The target is a DUF433 domain-containing protein from Microbispora.

Target sequence: MDFDRITAELDKLEGRPTIRSLRITVETVVRLVAAGWTFDDIVSDYPDLERADIKQALEYAAASTNVHYYRLRETA

Starting minibinder sequence: SNFSKEIILLLVIILELLDRFFQTEDEGELEELEEQLEEAEEELEEAAAEQSEEAQEIVSGAVARRRAKRAAKRA

Predicted starting complex, target first:
């Protein structure tokens, strides 16, 4: 799987995976989708996100397995 | 405090099916997608219930939200 929409740079958000050059994390996208947000819901609040960004963020999260990218109610 | 790989993979399936659902006007395709979506939502609820009470609570609300949005389109 090629994740050309996901960036992880140590000098940005301490290396947390983000969407392209945006300051939106994979974790944020996963949490929104898991909470039942549709593509339209998410784009309304994050207009720079594209449908393919959201899909790839989820696929990246699935490939990365059960890691610190996914927070439900607990604070980290 | 995170979702299992199984839950995330089901979310990918549901998101893709929802995308097709909201883009099509073909009634036959809508019926097929609704059926596939309901199966995926049931699997998601089962996976969440096996993971944790927290995951189950979040997923249950999300399933209801998506069902309402689908119903609104078909109304």
């Amino acid at each position: 799987m090629d994740f050309d929409r996901i960036t992880a740079e140590l000098d940005k958000l301490e290396g947390r995976p983000t969407i392209r050059s945006l300051r939106i994390t994979v974790e944020t996208v996963v949490r929104l989708v898991a909470a039942g947000w549709t593509f339209d819901d998410i784009v309304s609040d994050y207009p720079d996100l594209e449908r393919a960004d959201i899909k790839q963020a989820l696929e990246y999260a699935a490939a990365s397995t059960n890691v610190h990218y996914y927070r439900l109610r607990e604070t980290a | 405090s995170n979702f299992s790989k199984e839950i995330i993979l089901l979310l990918v399936i549901i998101l893709e099916l929802l995308d097709r659902f909201f883009q099509t006007e073909d009634e036959g395709e809508l019926e097929e997608l609704e059926e596939q979506l309901e199966e995926a939502e049931e699997e998601l609820e089962e996976a969440a219930a096996e993971q944790s009470e927290e995951a189950q609570e979040i997923v249950s609300g999300a399933v209801a939200r998506r069902r309402a949005k689908r119903a609104a389109k078909r109304a």

All structures here are predicted, and every binding outcome is computed from them rather than measured.

The first candidate makes two mutations in the binder's first helix, Asp19Glu and Phe22Tyr, and is predicted to be neutral. Glu19 keeps the negative charge and the salt bridge to target Arg51, while Tyr22 gives up only a glancing contact with target Thr38. The binder shifts its position, and the starting design remains the running best.

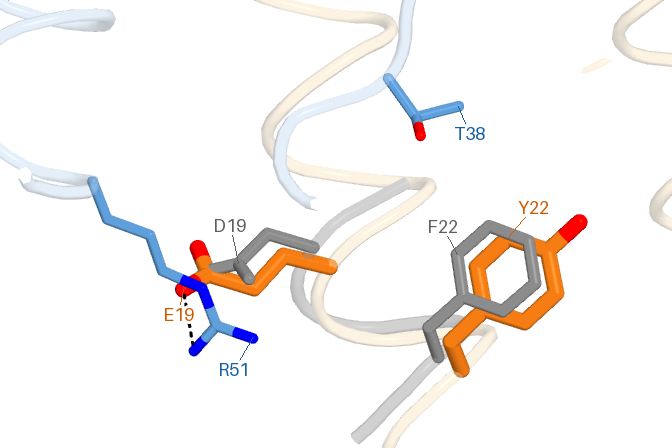
Binder mutations Asp19Glu and Phe22Tyr, with old side chains in gray, new ones in orange, and target Thr38 and Arg51 in blue. The close-ups each come from a single predicted structure, whose polar contacts are dashed; the text follows the consensus of the predictions, so the two can differ.

Ile58Thr, in the binder's third helix, leaves the modelled interface about as good as before. Isoleucine rests against target Leu72, whereas the smaller, more polar threonine only brushes target Ala34. The Leu72 contact therefore seems to contribute little. The mutation is not kept.

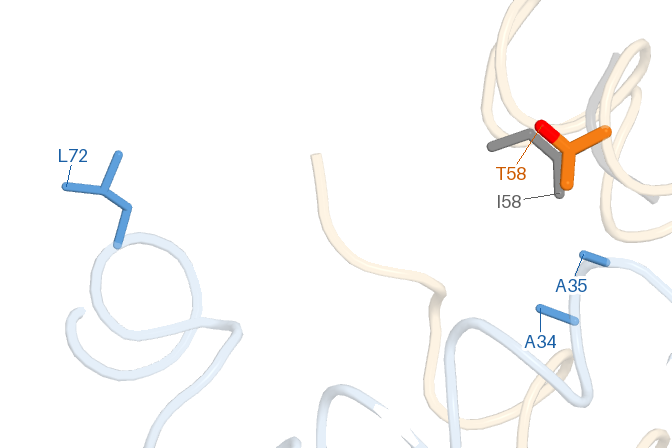
Binder mutation Ile58Thr beside target Ala34, Ala35 and Leu72.

Pairing Glu16Gln in the first helix with Ala62Tyr in the third is predicted to diminish binding greatly. The binder can no longer be placed reliably on the target. Glutamine removes the charge that pairs with target Lys55, and tyrosine puts a large ring where alanine fits against target Ala35. Either could be responsible, and both are dropped.

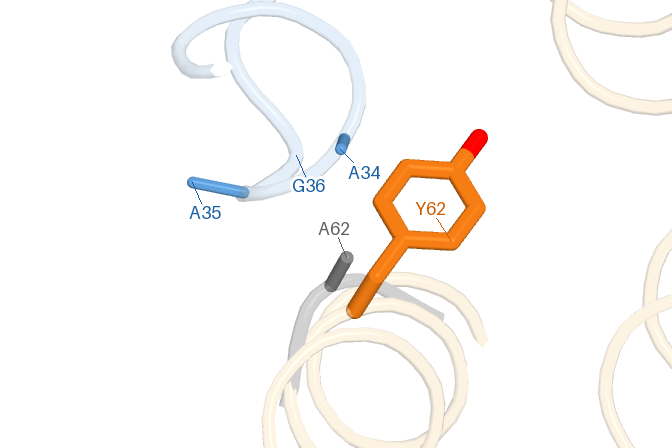
Binder mutation Ala62Tyr laid onto the earlier pose, with target Ala34, Ala35 and Gly36.

With Ile8Pro in the first helix and Glu29Ala in the second, the modelled interface deteriorates sharply, leaving no dependable binding arrangement. In the running best, binder Ile8 lies against target Ala61 and Ala62, while binder Glu29 has no lasting target contact. Proline is the likelier cause, since it removes a hydrophobic side chain and may distort the helix here. Neither mutation is retained.

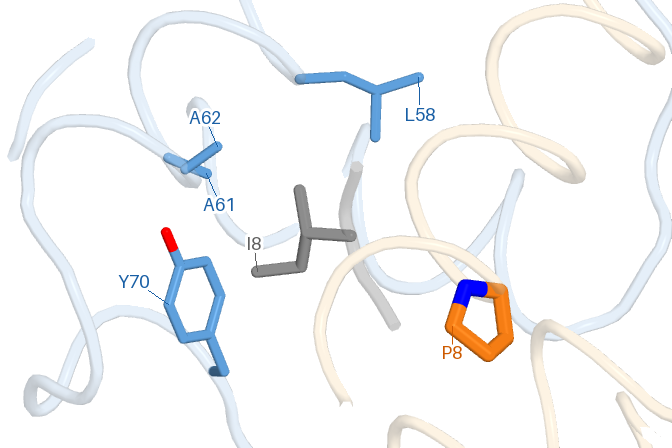
Binder mutation Ile8Pro laid onto the earlier pose, with target Leu58, Ala61, Ala62 and Tyr70.

Asn2Tyr in the binder's opening loop and Lys5Phe in its first helix make the modelled interaction weaker. Tyr2 settles against target Tyr69, where asparagine only grazes target Val67 and Tyr70. Phe5 keeps the contact with target Ala62 and adds Asn66. These added contacts do not explain the decline, and the candidate is set aside.

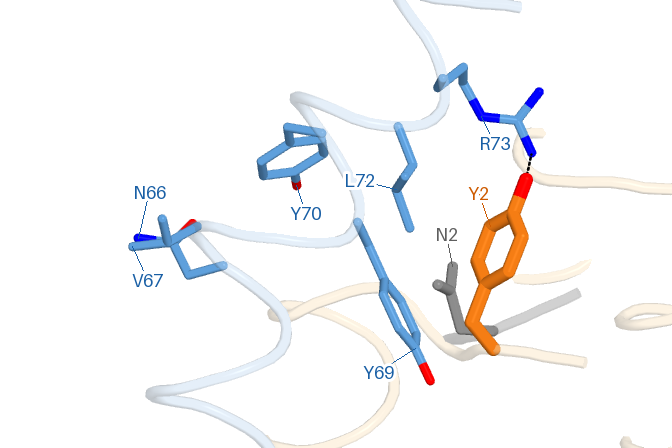
Binder mutation Asn2Tyr among target residues including Asn66, Val67, Tyr69 and Tyr70.

Ile8Val together with third-helix Lys69Ile is predicted to have little effect on binding. Val8 still meets target Ala61 and Ala62 and also reaches Leu58, while Ile69 loses the salt bridge to target Asp41 and most of the contact with Thr38. The binder shifts, bringing its Leu15 against target Thr38. Gains and losses may cancel, and the running best stands.

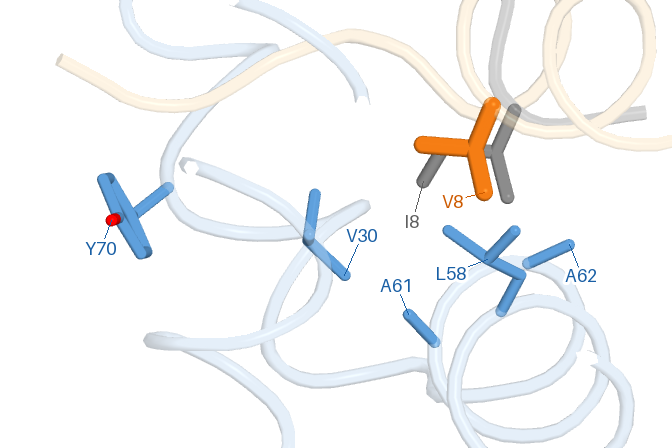
Binder mutation Ile8Val with target Val30, Leu58, Ala61, Ala62 and Tyr70.

The next candidate combines first-helix Leu11Tyr with third-helix Glu54Lys and is predicted to be strongly deleterious. No trustworthy placement emerges, so it is discarded. Binder Leu11 sits on target Val33 and Ala34, a nonpolar patch that may not accommodate tyrosine's hydroxyl. Binder Glu54 has no consistent target contact, but an effect of reversing its charge cannot be excluded.

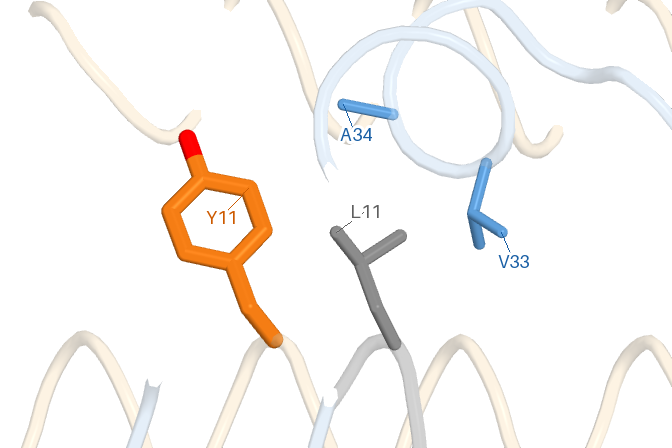
Binder mutation Leu11Tyr laid onto the earlier pose, with target Val33 and Ala34.

Glu16Pro with Ile58Gln leaves the modelled interaction about equally strong. Pro16 loses the salt bridge to target Lys55, and Gln58 trades target Leu72 for faint contacts with Arg31, Ala34 and Ala35. Meanwhile, binder Lys5 gains target Thr65 and binder Arg66 gains target Gly36. The bridge looks dispensable, which points to Ala62Tyr as the likelier problem in its earlier pairing with Glu16Gln. Nothing is carried forward.

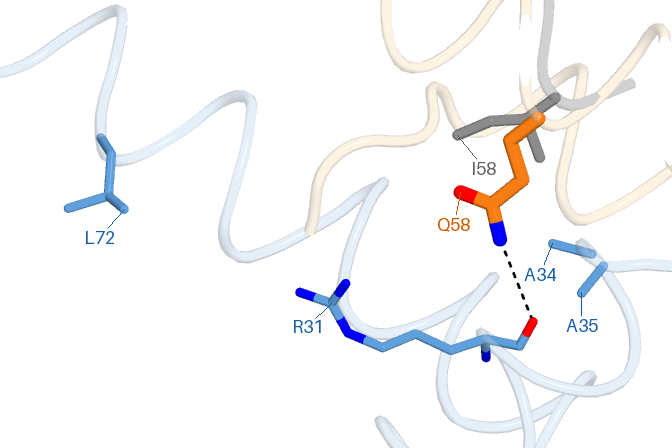
Binder mutation Ile58Gln near target Arg31, Ala34, Ala35 and Leu72.

Lys5Ala and Val12Ile, both in the first helix, are predicted to boost binding. With its extra carbon, Ile12 reaches target Glu59 as well as Leu58. Ala5 only skims target Ala62 and Thr65, where lysine leans on Ala62, and binder Leu15 gains target Thr38. The helix may seat more snugly, though neither mutation can be credited alone. This candidate becomes the running best.

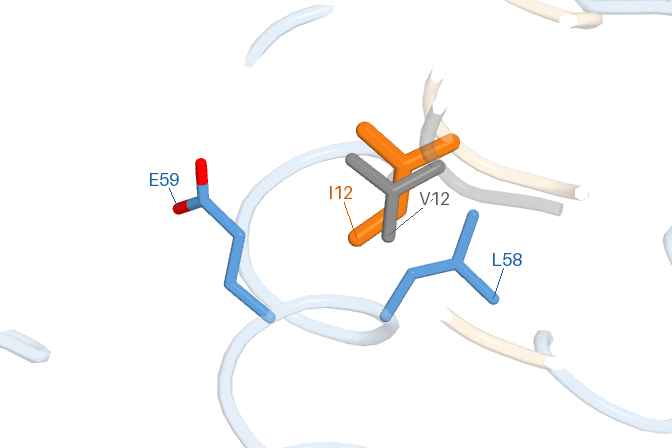
Binder mutation Val12Ile beside target Leu58 and Glu59.

Adding Phe22His and Glu54Gln is predicted to be neutral. Neither binder position holds a persistent target contact before or after, which probably explains why a more polar ring and a lost charge matter so little. The running best is unchanged.

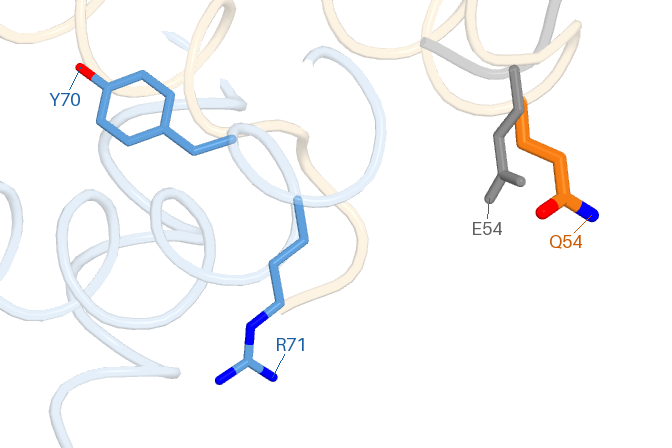
Binder mutation Glu54Gln with target Tyr70 and Arg71.

With Leu11Phe alone, the modelled interface improves. Phenylalanine covers target Val33 and Ala34 as leucine does, offering more hydrophobic surface without tyrosine's hydroxyl. Binder Ala5 now rests on target Ala62 and binder Ile12 reaches target Lys55, suggesting a closer fit along the helix. That apparently outweighs binder Asp19 coming near the like-charged target Asp40. Phe11 joins the running best.

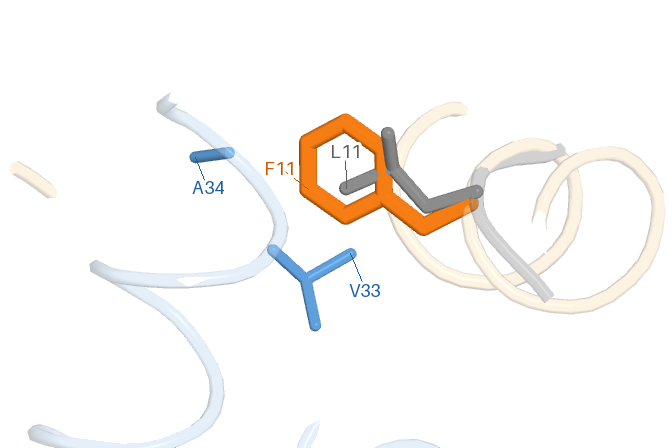
Binder mutation Leu11Phe, with the old binder laid onto the new pose, at target Val33 and Ala34.

Leu9Phe and Phe11Pro make the modelled interaction much weaker, and the binder's position becomes uncertain. In the running best, binder Leu9 meets target Ala62 and binder Phe11 covers target Val33 and Ala34. Proline removes that ring and a helical backbone hydrogen bond, a plausible cause, although added bulk at position 9 may contribute. Both mutations are rejected.

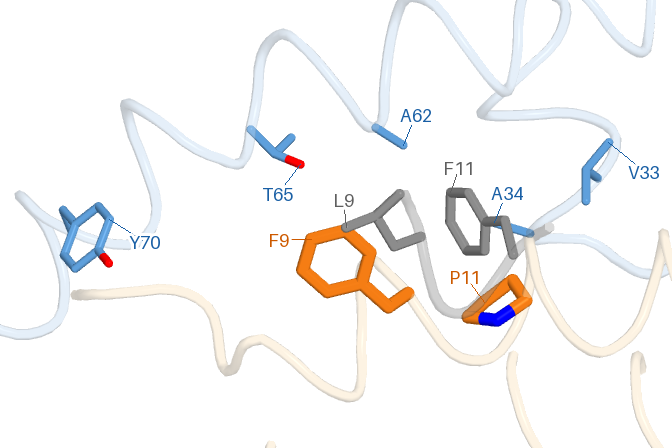
Binder mutations Phe11Pro and Leu9Phe with target Val33, Ala34, Ala62, Thr65 and Tyr70.

When Phe11Val and Leu15Val enter the first helix, the modelled interface deteriorates severely. Val11 hardly reaches target Val33, and Val15 touches target Phe39 and Leu58 where leucine spans Val33, Thr38 and Phe39. Binder Ala5 also loses target Ala62, and binder Ile8 loses target Leu58 and Ala61. Together, the valines seem too short to fill this surface, and they are not kept.

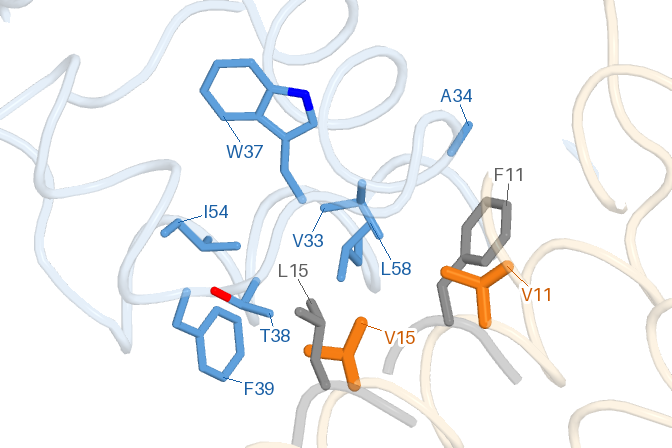
Binder mutations Leu15Val and Phe11Val among target residues including Val33, Ala34, Thr38, Phe39 and Leu58.

Glu6Ile in the first helix, paired with Lys69Ile, produces no clear change in predicted binding. Binder position 6 has no stable target contact with either side chain. Ile69 again forfeits the salt bridge to target Asp41 and only grazes Thr38, suggesting that this bridge is not essential. The running best stays.

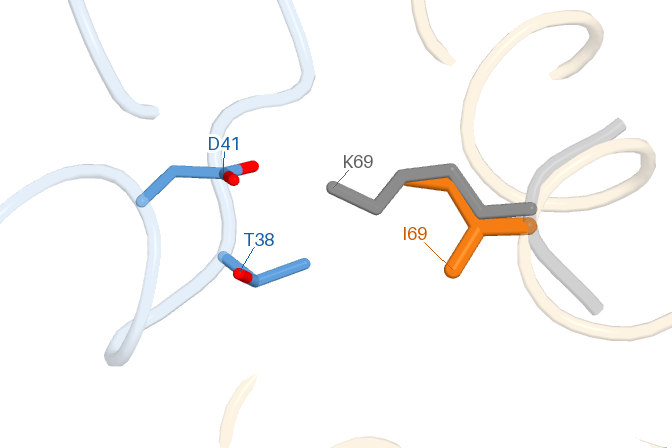
Binder mutation Lys69Ile beside target Thr38 and Asp41.

The combination of Ile8Leu and third-helix Arg66Trp is predicted to be beneficial. Leu8 keeps target Ala61 and Ala62 and exchanges Leu58 for Val30, while binder Phe11 picks up target Leu58. Trp66 lies against target Gly36, as arginine does, and adds a hydrogen bond to its backbone. Binder Glu16 and Lys69 gain target Phe39 and Thr38, respectively, and binder Ala62 loses target Ala35. Leucine's different branching, the new hydrogen bond or both may account for the gain, and both mutations are carried forward.

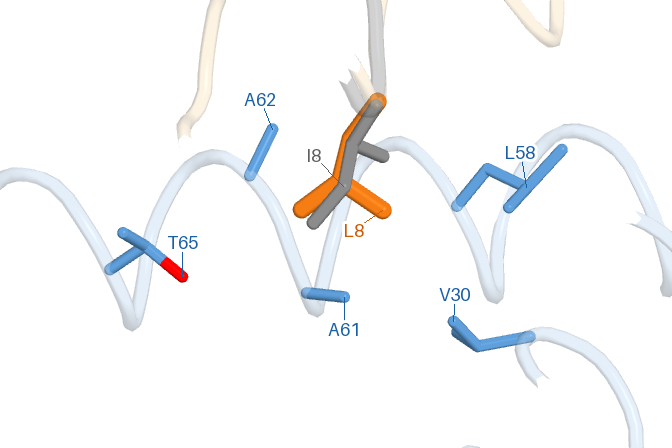
Binder mutation Ile8Leu with target Val30, Leu58, Ala61, Ala62 and Thr65.

With Phe3Tyr in the opening loop and Lys69Arg, the modelled interaction holds steady. Tyr3 preserves the ring's contacts with target Val30 and Ala34, and Arg69 keeps the salt bridge to target Asp41 while losing Thr38. These conservative mutations seem to do much the same jobs and are not adopted.

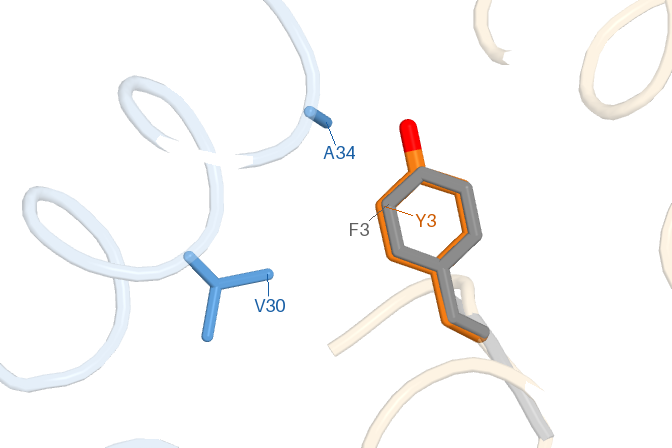
Binder mutation Phe3Tyr beside target Val30 and Ala34.

Leu18Glu and Gln23Glu, in the first helix, are predicted to be neutral. Binder position 18 just brushes target Thr38 either way, and position 23 loses a marginal contact with target Arg51. Neither new charge forms a salt bridge with the target, and the running best is retained.

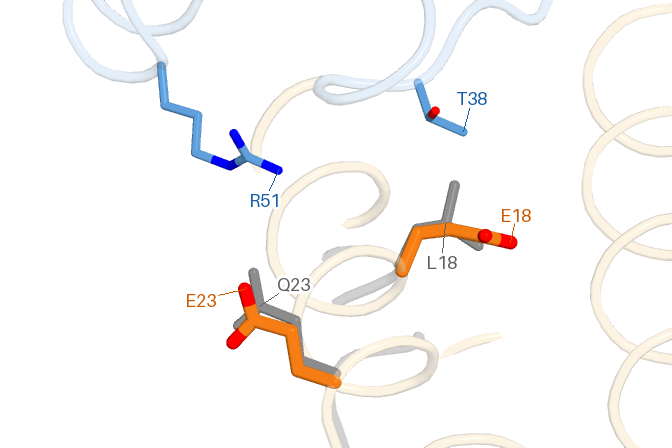
Binder mutations Leu18Glu and Gln23Glu with target Thr38 and Arg51.

The best design overall carries Lys5Ala, Ile8Leu, Leu11Phe, Val12Ile and Arg66Trp. Its interface is modelled with confidence, and it is predicted to bind far better than the starting design.

Final sequence: SNFSAEILLLFIIILELLDRFFQTEDEGELEELEEQLEEAEEELEEAAAEQSEEAQEIVSGAVARWRAKRAAKRA

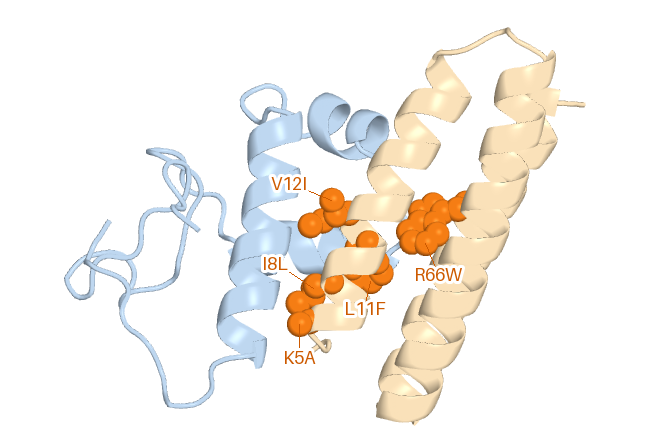
The final complex, with the target in pale blue, the binder in pale orange and the mutated side chains as orange spheres.

The predictions favor a well-filled hydrophobic face on the binder's first helix. Leu8 meets target Val30, Ala61 and Ala62; Phe11 covers target Val33, Ala34 and Leu58; Ile12 lies along target Lys55, Leu58 and Glu59; and Leu15 spans target Val33, Thr38 and Phe39. An aromatic ring at binder position 3, a small Ala5 and Leu9 border this core. On the third helix, Arg65 and Trp66 both hydrogen-bond to the backbone of target Gly36. Of the retained mutations, only Leu11Phe shows its predicted benefit in isolation.

Salt bridges link binder Glu16 to target Lys55, binder Asp19 to target Arg51, and binder Arg65 and Lys69 to target Asp41, though those from positions 16 and 69 appear dispensable. Binder positions 6, 18, 22, 23 and 58 tolerate the mutations tried without predicted gain. The predictions disfavor proline at 8 or 11, tyrosine at 11 or 62, valines at both 11 and 15, and aromatic rings at both 2 and 5, with each warning resting on a paired mutation.